# Side-chain swaps in a minibinder against HslV

The target is the ATP-dependent protease subunit HslV from Thermodesulfovibrio yellowstonii.

Target sequence: MDFHGTTVLCVKRNDSVIIASDGQVTMGNTVLKHNAKKIRKLYNGQVLTGFAGSTADAFTLFERFEGKLETYKGNLLRAAVELAKDWRTDKILRRLEALLIVADKEHILIISGNGDVIEPEDQVAAIGSGGPFAFAAAKALYDNTELPAKEIAIKAMEIASKICIYTNNIIITEELS

Starting binder sequence: SVEELVQYAIDLVEENAYLMEYLSEELLERIEMYAEVYEEAVEEEDEDVEYYREELIIFLEYVIEVVEAMIANQ

Here is the predicted structure of the unmutated complex.
């Protein structure tokens, strides 16, 4: 059985916020711009989002979350809570099995289809099958080095790719700075 | 019509499945799911039927966009 890994890691350090994912082969700009990317910038580039789940579902969840951001004027927590409510009850959304990480310069949040909105204690969050490995590596680097957030994210994703058979070593990032 | 757009999107995905690996199966499953939700809303005279119709159309347009971009990029 072939798995295309879904691992998403978010790191916030020194006014930088980075989100990284695996699972996409870079075959030209069109594929990266128009496919159902696992990470994306929303709300005029002010919000990072990352998705773990079926690739076809990413578009729907990103579009719905962007709608919430517009409605609630970029209030990340309010938009996340309102998406989580819809995710439990909307006939379309409730069929989608996924997790989202969403982040702005203030907060990192994890949103699930169970109606959960979680703000992790750390400046590091991860989802997906390689998430625990990426999280552990990122936290160790964060606590024990002075590396910038982007370097932490890339190194942690590389480590996760060597441990988790569902996480590949093709790493894509988006950044707020 | 919506039914014609559904069939067009399905055909487009199936004809180009060789470009998409596992994505084609995921897109087909979701096209069917969106269509089913809309059809159920019509049968039940759901007050939100127009909402589900719009969501189906938006998803189908997205699917078409993705496939056309892949064709252009090959």
């Amino acid at each position: 059985m072939d798995f295309h890994g879904t691992t998403v890691l978010c790191v916030k350090r020194n006014d930088s916020v980075i989100i990284a994912s695996d699972g996409q082969v870079t075959m030209g700009n069109t594929v990266l711009k128009h496919n159902a990317k696992k990470i994306r910038k929303l709300y005029n580039g002010q919000v990072l989002t990352g998705f773990a789940g079926s690739t076809a579902d990413a578009f729907t969840l990103f579009e719905r979350f962007e709608g919430k951001l517009e409605t609630y004027k970029g209030n990340l927590l309010r938009a996340a809570v309102e998406l989580a409510k819809d995710w439990r009850t909307d006939k379309i959304l409730r069929r989608l099995e996924a997790l989202l990480i969403v982040a702005d310069k203030e907060h990192i949040l994890i949103i699930s289809g169970n109606g959960d909105v979680i703000e992790p204690e750390d400046q590091v969050a991860a989802i997906g099958s390689g998430g625990p490995f990426a999280f552990a590596a990122a936290k160790a680097l964060y606590d024990n080095t002075e590396l910038p957030a982007k370097e932490i994210a890339i190194k942690a994703m590389e480590i996760a790719s060597k441990i988790c058979i569902y996480t590949n070593n093709i790493i894509i990032t988006e950044e707020l700075s | 019509s919506v039914e014609e757009l559904v069939q067009y999107a399905i055909d487009l995905v199936e004809e180009n499945a060789y470009l998409m690996e596992y994505l084609s199966e995921e897109l087909l499953e979701r096209i069917e799911m969106y269509a089913e939700v809309y059809e159920e809303a019509v049968e039940e005279e759901d007050e939100d039927v127009e909402y589900y119709r719009e969501e189906l159309i938006i998803f189908l347009e997205y699917v078409i966009e993705v496939v056309e971009a892949m064709i252009a990029n090959q």

All structures and changes in binding described here come from a computational model that evaluates predicted interfaces, not from measurement.

## Helix 3 and the start of helix 2

The first variant is Tyr51Lys + Met70Tyr, both in binder helix 3. Tyr51 hydrogen-bonds to target Arg64 and Asp90, while Met70 only grazes target Asn35. Predicted affinity is essentially unchanged, and the starting design remains the current lead. Lys51 forms a salt bridge with Asp90, which may compensate for the lost hydrogen bonds, and Tyr70 finds no stable partner.

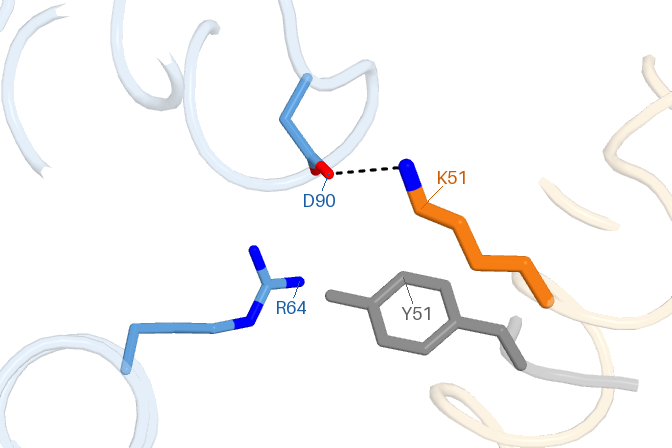
Tyr51Lys beside target Arg64 and Asp90, with the old side chain gray, the new one orange and target residues blue, as in all the close-ups. Here and below, any dashes link polar atoms that lie close in one sampled model; the text goes by what most predictions agree on, which may be fewer bonds.

Tyr22His + Glu55His + Asn73Ser alters both helices. Tyr22, in helix 2, rests on target Asp2 and His4. In helix 3, Glu55 pairs with target Arg64 and touches Ile92, and Asn73 lies against target Thr30. The variant ranks worse. The model cannot place it reliably, so its new contacts are unknown and no single swap can be blamed.

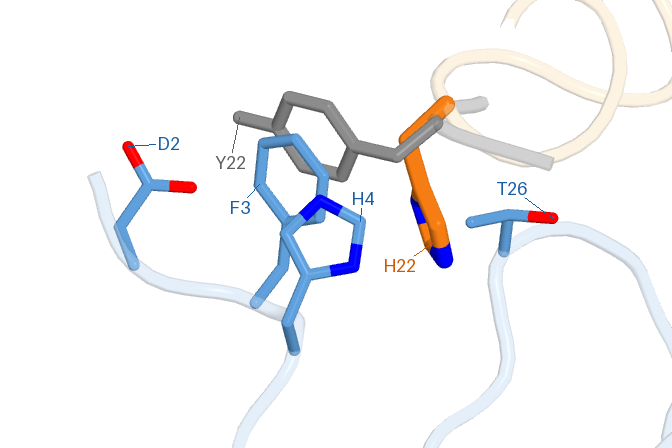
Tyr22His with target Asp2, Phe3, His4 and Thr26.

Tyr22Ala + Glu26His + Tyr62Val again replaces the ring near target Asp2 and His4. Glu26, in helix 2, hydrogen-bonds to target Ser54 and the backbone of target Thr55 and Ala56, while Tyr62, in helix 3, lies against target Phe59. Predicted affinity decreases sharply. No dependable bound arrangement emerges, perhaps because aromatic surface and a carboxylate suited to backbone NH groups are removed together.

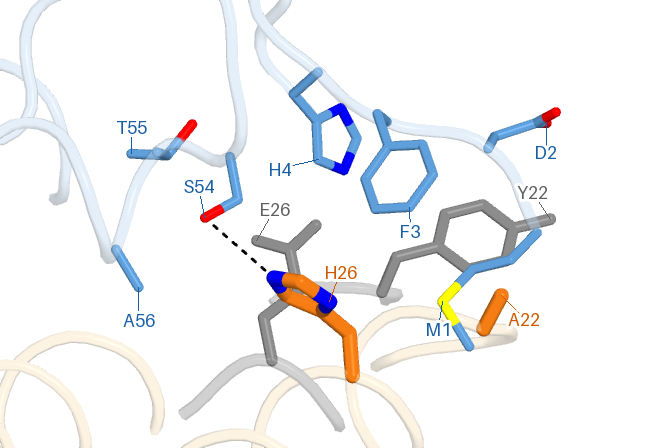
Glu26His and Tyr22Ala near target residues Met1 to His4 and Ser54 to Ala56.

In Tyr51Lys + Glu55Thr, the binder exchanges the tyrosine bonded to target Arg64 and Asp90 and the glutamate touching Arg64 and Ile92. This variant ranks better and becomes the current lead. Lys51 pairs with Asp90, and Thr55 hydrogen-bonds to Arg64 while still packing on Ile92. Binder Tyr34 gains packing with target Thr60, Val37 with target Ile92, and Tyr52 bonds to the backbone of target Lys91.

Threonine's hydroxyl and methyl plausibly suit this mixed surface, without placing a negative charge near Asp90. The earlier neutral variant containing Lys51 hints that position 55 matters, but neither swap is tested alone.

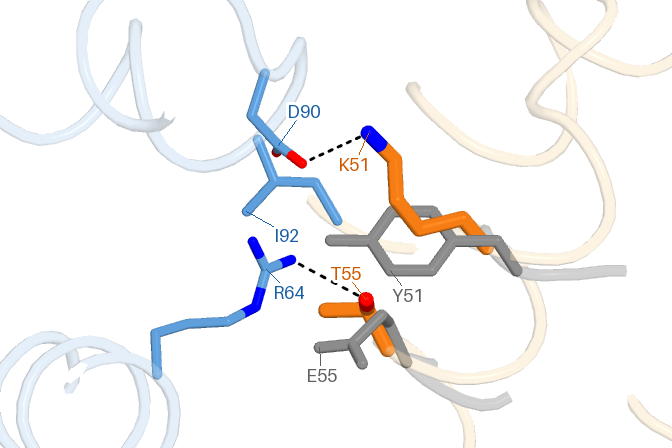
Glu55Thr and Tyr51Lys with target Arg64, Asp90 and Ile92.

Next comes Leu27Phe + Ala69Glu + Met70Tyr. Leu27, in helix 2, just reaches target Ala56, and the other two residues, late in helix 3, have no persistent contact. Predicted affinity increases, and all three swaps pass into the current lead. Phe27 packs against Ala56, Tyr70 against target Leu32, and Glu69 brushes target Leu32 and Lys33. The larger side chains probably close gaps, although their separate contributions are unresolved.

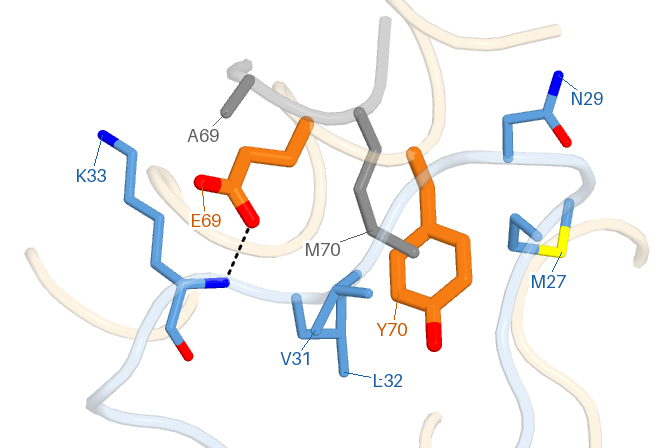
Met70Tyr and Ala69Glu beside target Met27, Asn29, Val31, Leu32 and Lys33.

## Contacts around target Asp57, Phe59 and Ile92

Tyr22Gly + Thr55Leu replaces a tyrosine that now only skims target Thr55, along with the binder threonine that meets target Arg64 and Ile92. The result ranks far worse. Gly22 makes no lasting contact, Leu55 keeps the Ile92 packing but cannot hydrogen-bond to Arg64, and binder Tyr52 loses its bond to the Lys91 backbone. Those missing bonds could account for the decline, as could glycine's tendency to destabilize a helix.

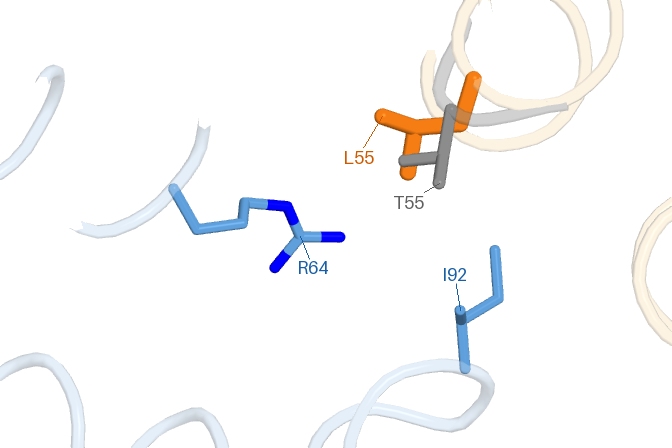
Thr55Leu with target Arg64 and Ile92.

The following variant is Val37Glu + Tyr62Ile + Glu65Gln. Val37, in helix 2, sits against target Lys91 and Ile92. Tyr62 packs on target Phe59 and Asn35 and bonds to the latter's backbone, while Glu65, also in helix 3, grazes Asn35. There is a large decrease in predicted affinity. The bound position becomes uncertain, so explanations are tentative: a charge beside nonpolar Ile92 may be costly, and isoleucine lacks tyrosine's reach and hydroxyl.

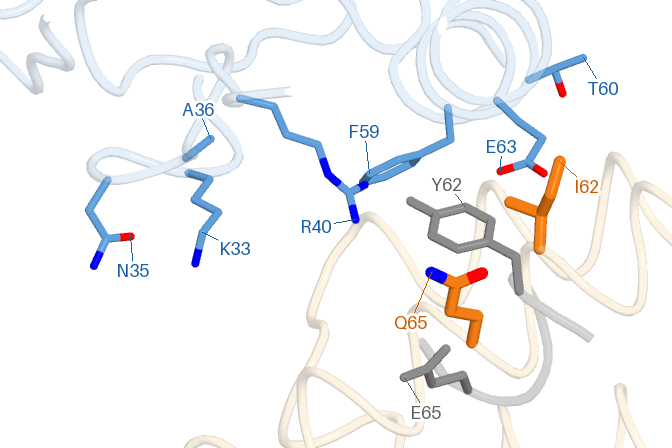
Tyr62Ile and Glu65Gln among target Lys33, Asn35, Ala36, Arg40, Phe59, Thr60 and Glu63.

Arg30Glu + Tyr62Met changes the helix 2 arginine that forms a salt bridge with target Asp57, and the tyrosine against target Asn35 and Phe59. It ranks far worse than the current lead, and the model settles on no reliable complex. Glutamate would be expected to repel Asp57, though the loss of the ring at 62 may also contribute.

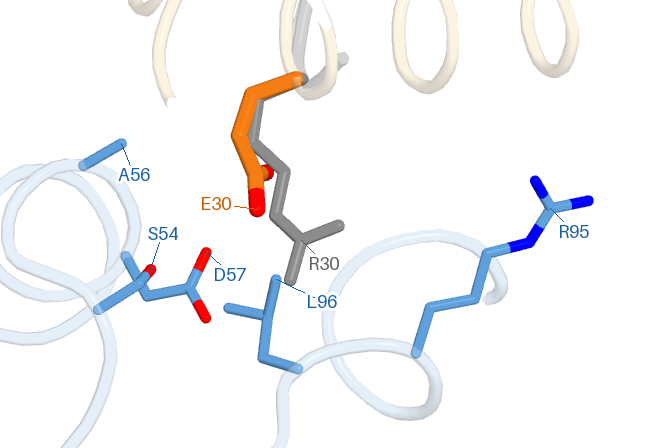
Arg30Glu with target Ser54, Ala56, Asp57, Arg95 and Leu96.

Glu44Gln neutralizes a residue at the end of helix 2 that pairs with target Lys91. Predicted affinity hardly moves, and the swap is not kept. Gln44 makes only glancing contact with the lysine, and binder Glu26 loses its hydrogen bond to target Ser54. The salt bridge seems to add little, as is common for pairs exposed to water.

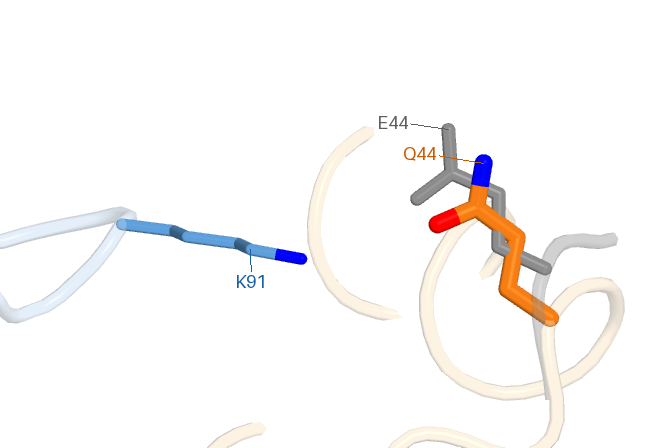
Glu44Gln beside target Lys91.

Phe27Ala + Tyr52Phe involves the ring on target Ala56 and the helix 3 tyrosine that packs on target Lys91 and Ile92 and bonds to the Lys91 backbone. Predicted affinity decreases steeply. No trustworthy arrangement is available to inspect, but alanine should leave a gap over Ala56, and phenylalanine has no hydroxyl for the backbone bond.

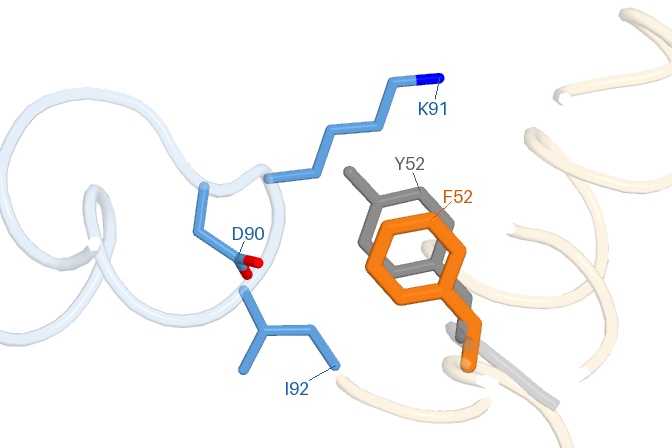
Tyr52Phe with target Asp90, Lys91 and Ile92.

Phe27Tyr + Arg30Lys + Tyr52Phe makes conservative swaps at the contacts with target Ala56, Asp57, and Lys91 and Ile92, respectively. This variant ranks far worse. Tyr27 and Phe52 preserve their packing, Lys30 pairs with Asp57 and touches Ala56, and binder Glu36 gains a salt bridge with target Arg95. However, the bonds from position 52 to the Lys91 backbone and from binder Glu26 to the Ala56 backbone disappear. Precise hydrogen bonding may matter more than general resemblance here, though no swap is isolated.

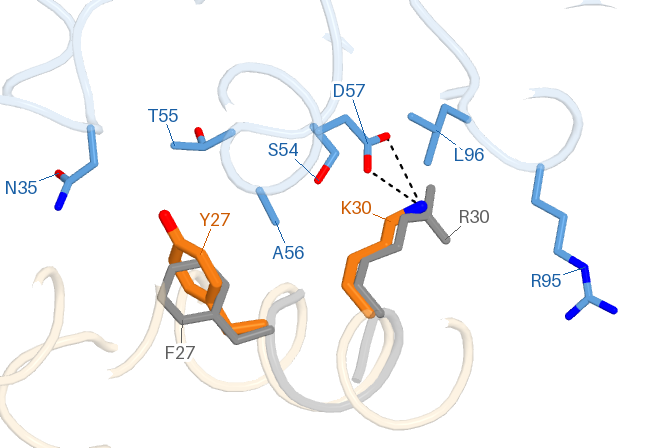
Arg30Lys and Phe27Tyr near target Asn35, Ser54 to Asp57, Arg95 and Leu96.

Glu65Ile replaces a helix 3 side chain in marginal contact with target Asn35. The ranking is about level, so the current lead stands. Ile65 just reaches target His34, while binder Glu21 and Met33 gain packing with target Met27 and Ile92, respectively. Position 65 probably lies too far out for its chemistry to count for much.

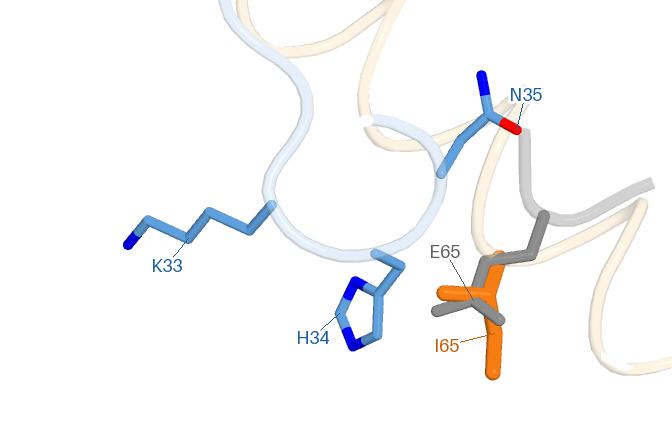
Glu65Ile beside target Lys33, His34 and Asn35.

Arg30Met changes only the binder's partner for target Asp57. Predicted affinity decreases greatly, and the model can no longer position the binder with confidence. Methionine is long and flexible but uncharged, which suggests that the salt bridge is central. Since the variant containing lysine also fares poorly, albeit with other swaps, positive charge alone cannot be assumed to suffice.

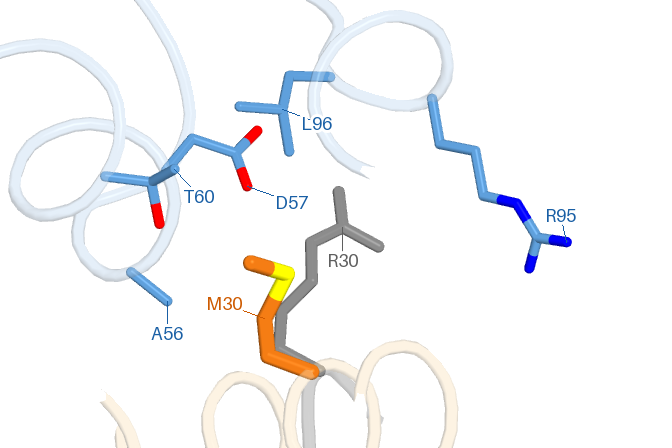
Arg30Met with target Ala56, Asp57, Thr60, Arg95 and Leu96.

Ile58Leu moves a branch point in the helix 3 side chain that rests on target Phe59. The variant ranks better and takes over as the current lead. Leu58 packs on the same ring, and binder Lys51 now lies close to the like-charged target Arg64. These contacts do not explain the gain; leucine may fit the ring more closely or simply favor the helix more than isoleucine does.

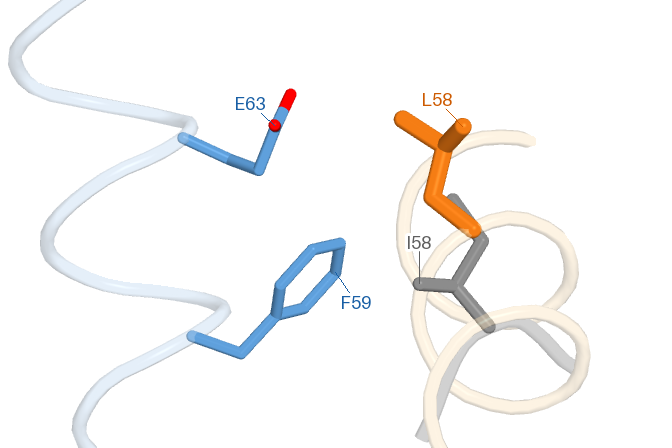
Ile58Leu with target Phe59 and Glu63.

## The target loops and the interface rim

Tyr52Asn + Glu69Tyr exchanges the tyrosine engaging target Lys91 and Ile92 and a glutamate that brushes target Lys33. A large decrease in predicted affinity follows. Asn52 scarcely reaches Ile92 and lacks the backbone bond, and binder Leu58 loses its packing on target Phe59. Tyr69 does pack on Lys33, and binder Tyr62 bonds to the target Asn35 backbone, but these gains apparently cannot offset the losses.

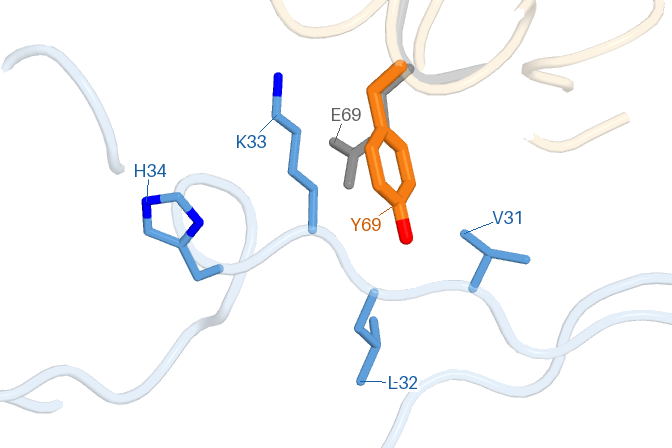
Glu69Tyr beside target Val31, Leu32, Lys33 and His34.

Glu26Trp replaces the helix 2 carboxylate bonded to the backbone of target Thr55 and Ala56. It ranks worse. Trp26 packs on target Phe3 and Ser54, binder Tyr70 gains contact with target Leu32, and binder Tyr62 bonds to the target Asn35 backbone. Meanwhile, binder Tyr22 and Leu23 lose their respective hydrogen bond and packing with target Thr55. Exposed backbone at the start of a helix suits a negative hydrogen-bond acceptor, and extra bulk seems a poor substitute.

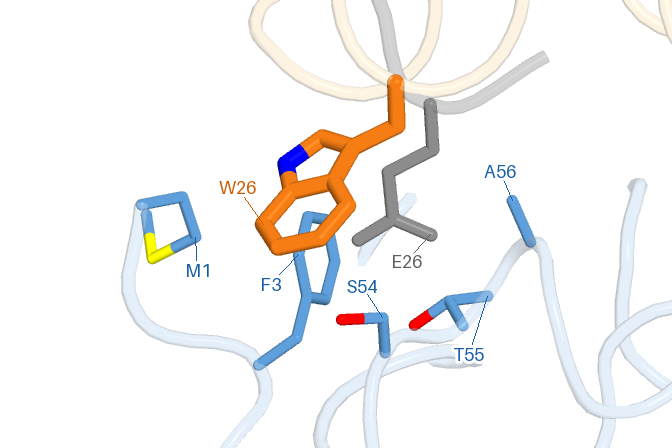
Glu26Trp with target Met1, Phe3, Ser54, Thr55 and Ala56.

Tyr70Asn shortens a helix 3 residue that, in the current lead, packs against and hydrogen-bonds to target His34. Predicted affinity stays about the same, and tyrosine is retained. Asn70 lightly touches target Thr30, Val31 and Leu32, and binder Tyr22 loses its bond to target Thr55. The ring appears dispensable, making it an unlikely sole source of the earlier gain from Leu27Phe + Ala69Glu + Met70Tyr.

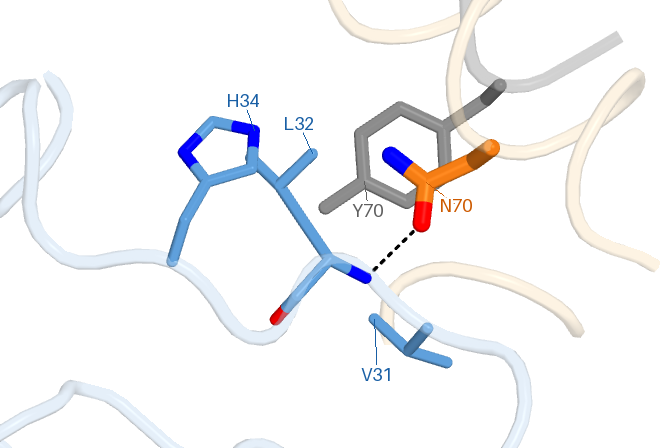
Tyr70Asn beside target Val31, Leu32 and His34.

Glu44Lys reverses the charge of the binder residue paired with target Lys91. The ranking shows no real change, and the current lead is kept. Lys44 has no consistent target contact, while binder Tyr22 gains packing on target His4. As with glutamine, losing this salt bridge costs little, presumably because the side chain can turn toward water.

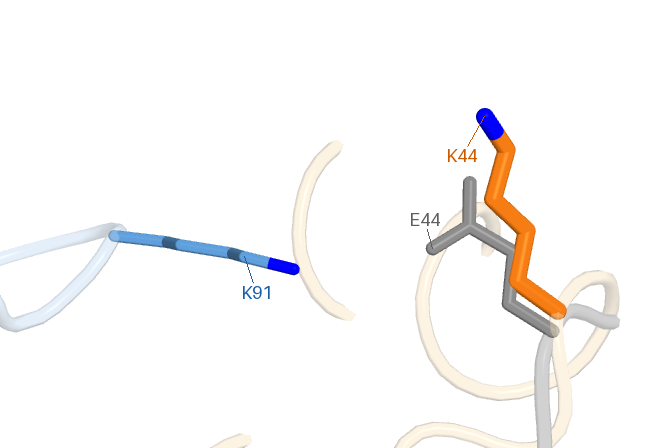
Glu44Lys beside target Lys91.

## What HslV favors in a binder

The best design carries Leu27Phe + Tyr51Lys + Glu55Thr + Ile58Leu + Ala69Glu + Met70Tyr. It ranks far better than the starting design, and its interface is predicted with confidence.

Final binder sequence: SVEELVQYAIDLVEENAYLMEYLSEEFLERIEMYAEVYEEAVEEEDEDVEKYRETLILFLEYVIEVVEEYIANQ

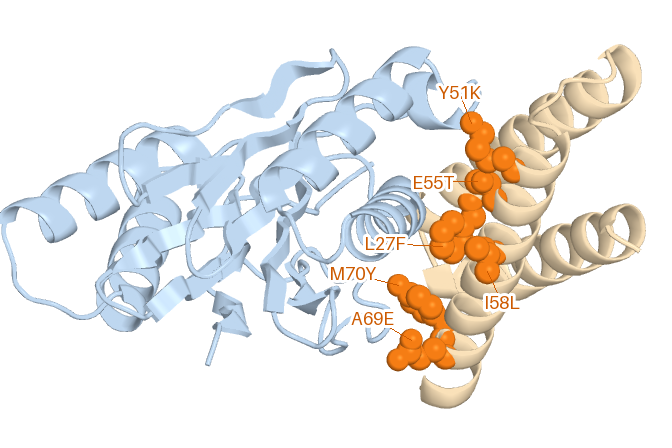
The final complex, with the target pale blue, the binder pale orange and side chains that differ from the start shown as orange spheres.

Single swaps give the clearest guidance. The predictions favor arginine at binder position 30 to pair with target Asp57, glutamate at 26 to accept hydrogen bonds from the backbone of target Thr55 and Ala56, and leucine over isoleucine at 58 against target Phe59.

Combined swaps give less certain support to the remaining core positions. Around target Ile92, the predictions favor a small hydroxyl-bearing threonine at binder position 55 to meet Arg64, lysine at 51 opposite Asp90, nonpolar valine at 37, and tyrosine at 52 to supply both packing and a bond to the Lys91 backbone. They also favor binder Phe27 over target Ala56, and keeping binder Tyr62 against target Phe59 and Tyr22 near target Thr55. Every variant that replaces Tyr22, Tyr52 or Tyr62 ranks worse, although always in company with other swaps.

Binder positions 44, 65 and 70 tolerate the alternatives tried and appear to offer room for adjustment. The changes to avoid, on these predictions, are removing or reversing the charge facing target Asp57, stripping rings from the core, and trading hydrogen bonds to the target backbone for nonpolar bulk.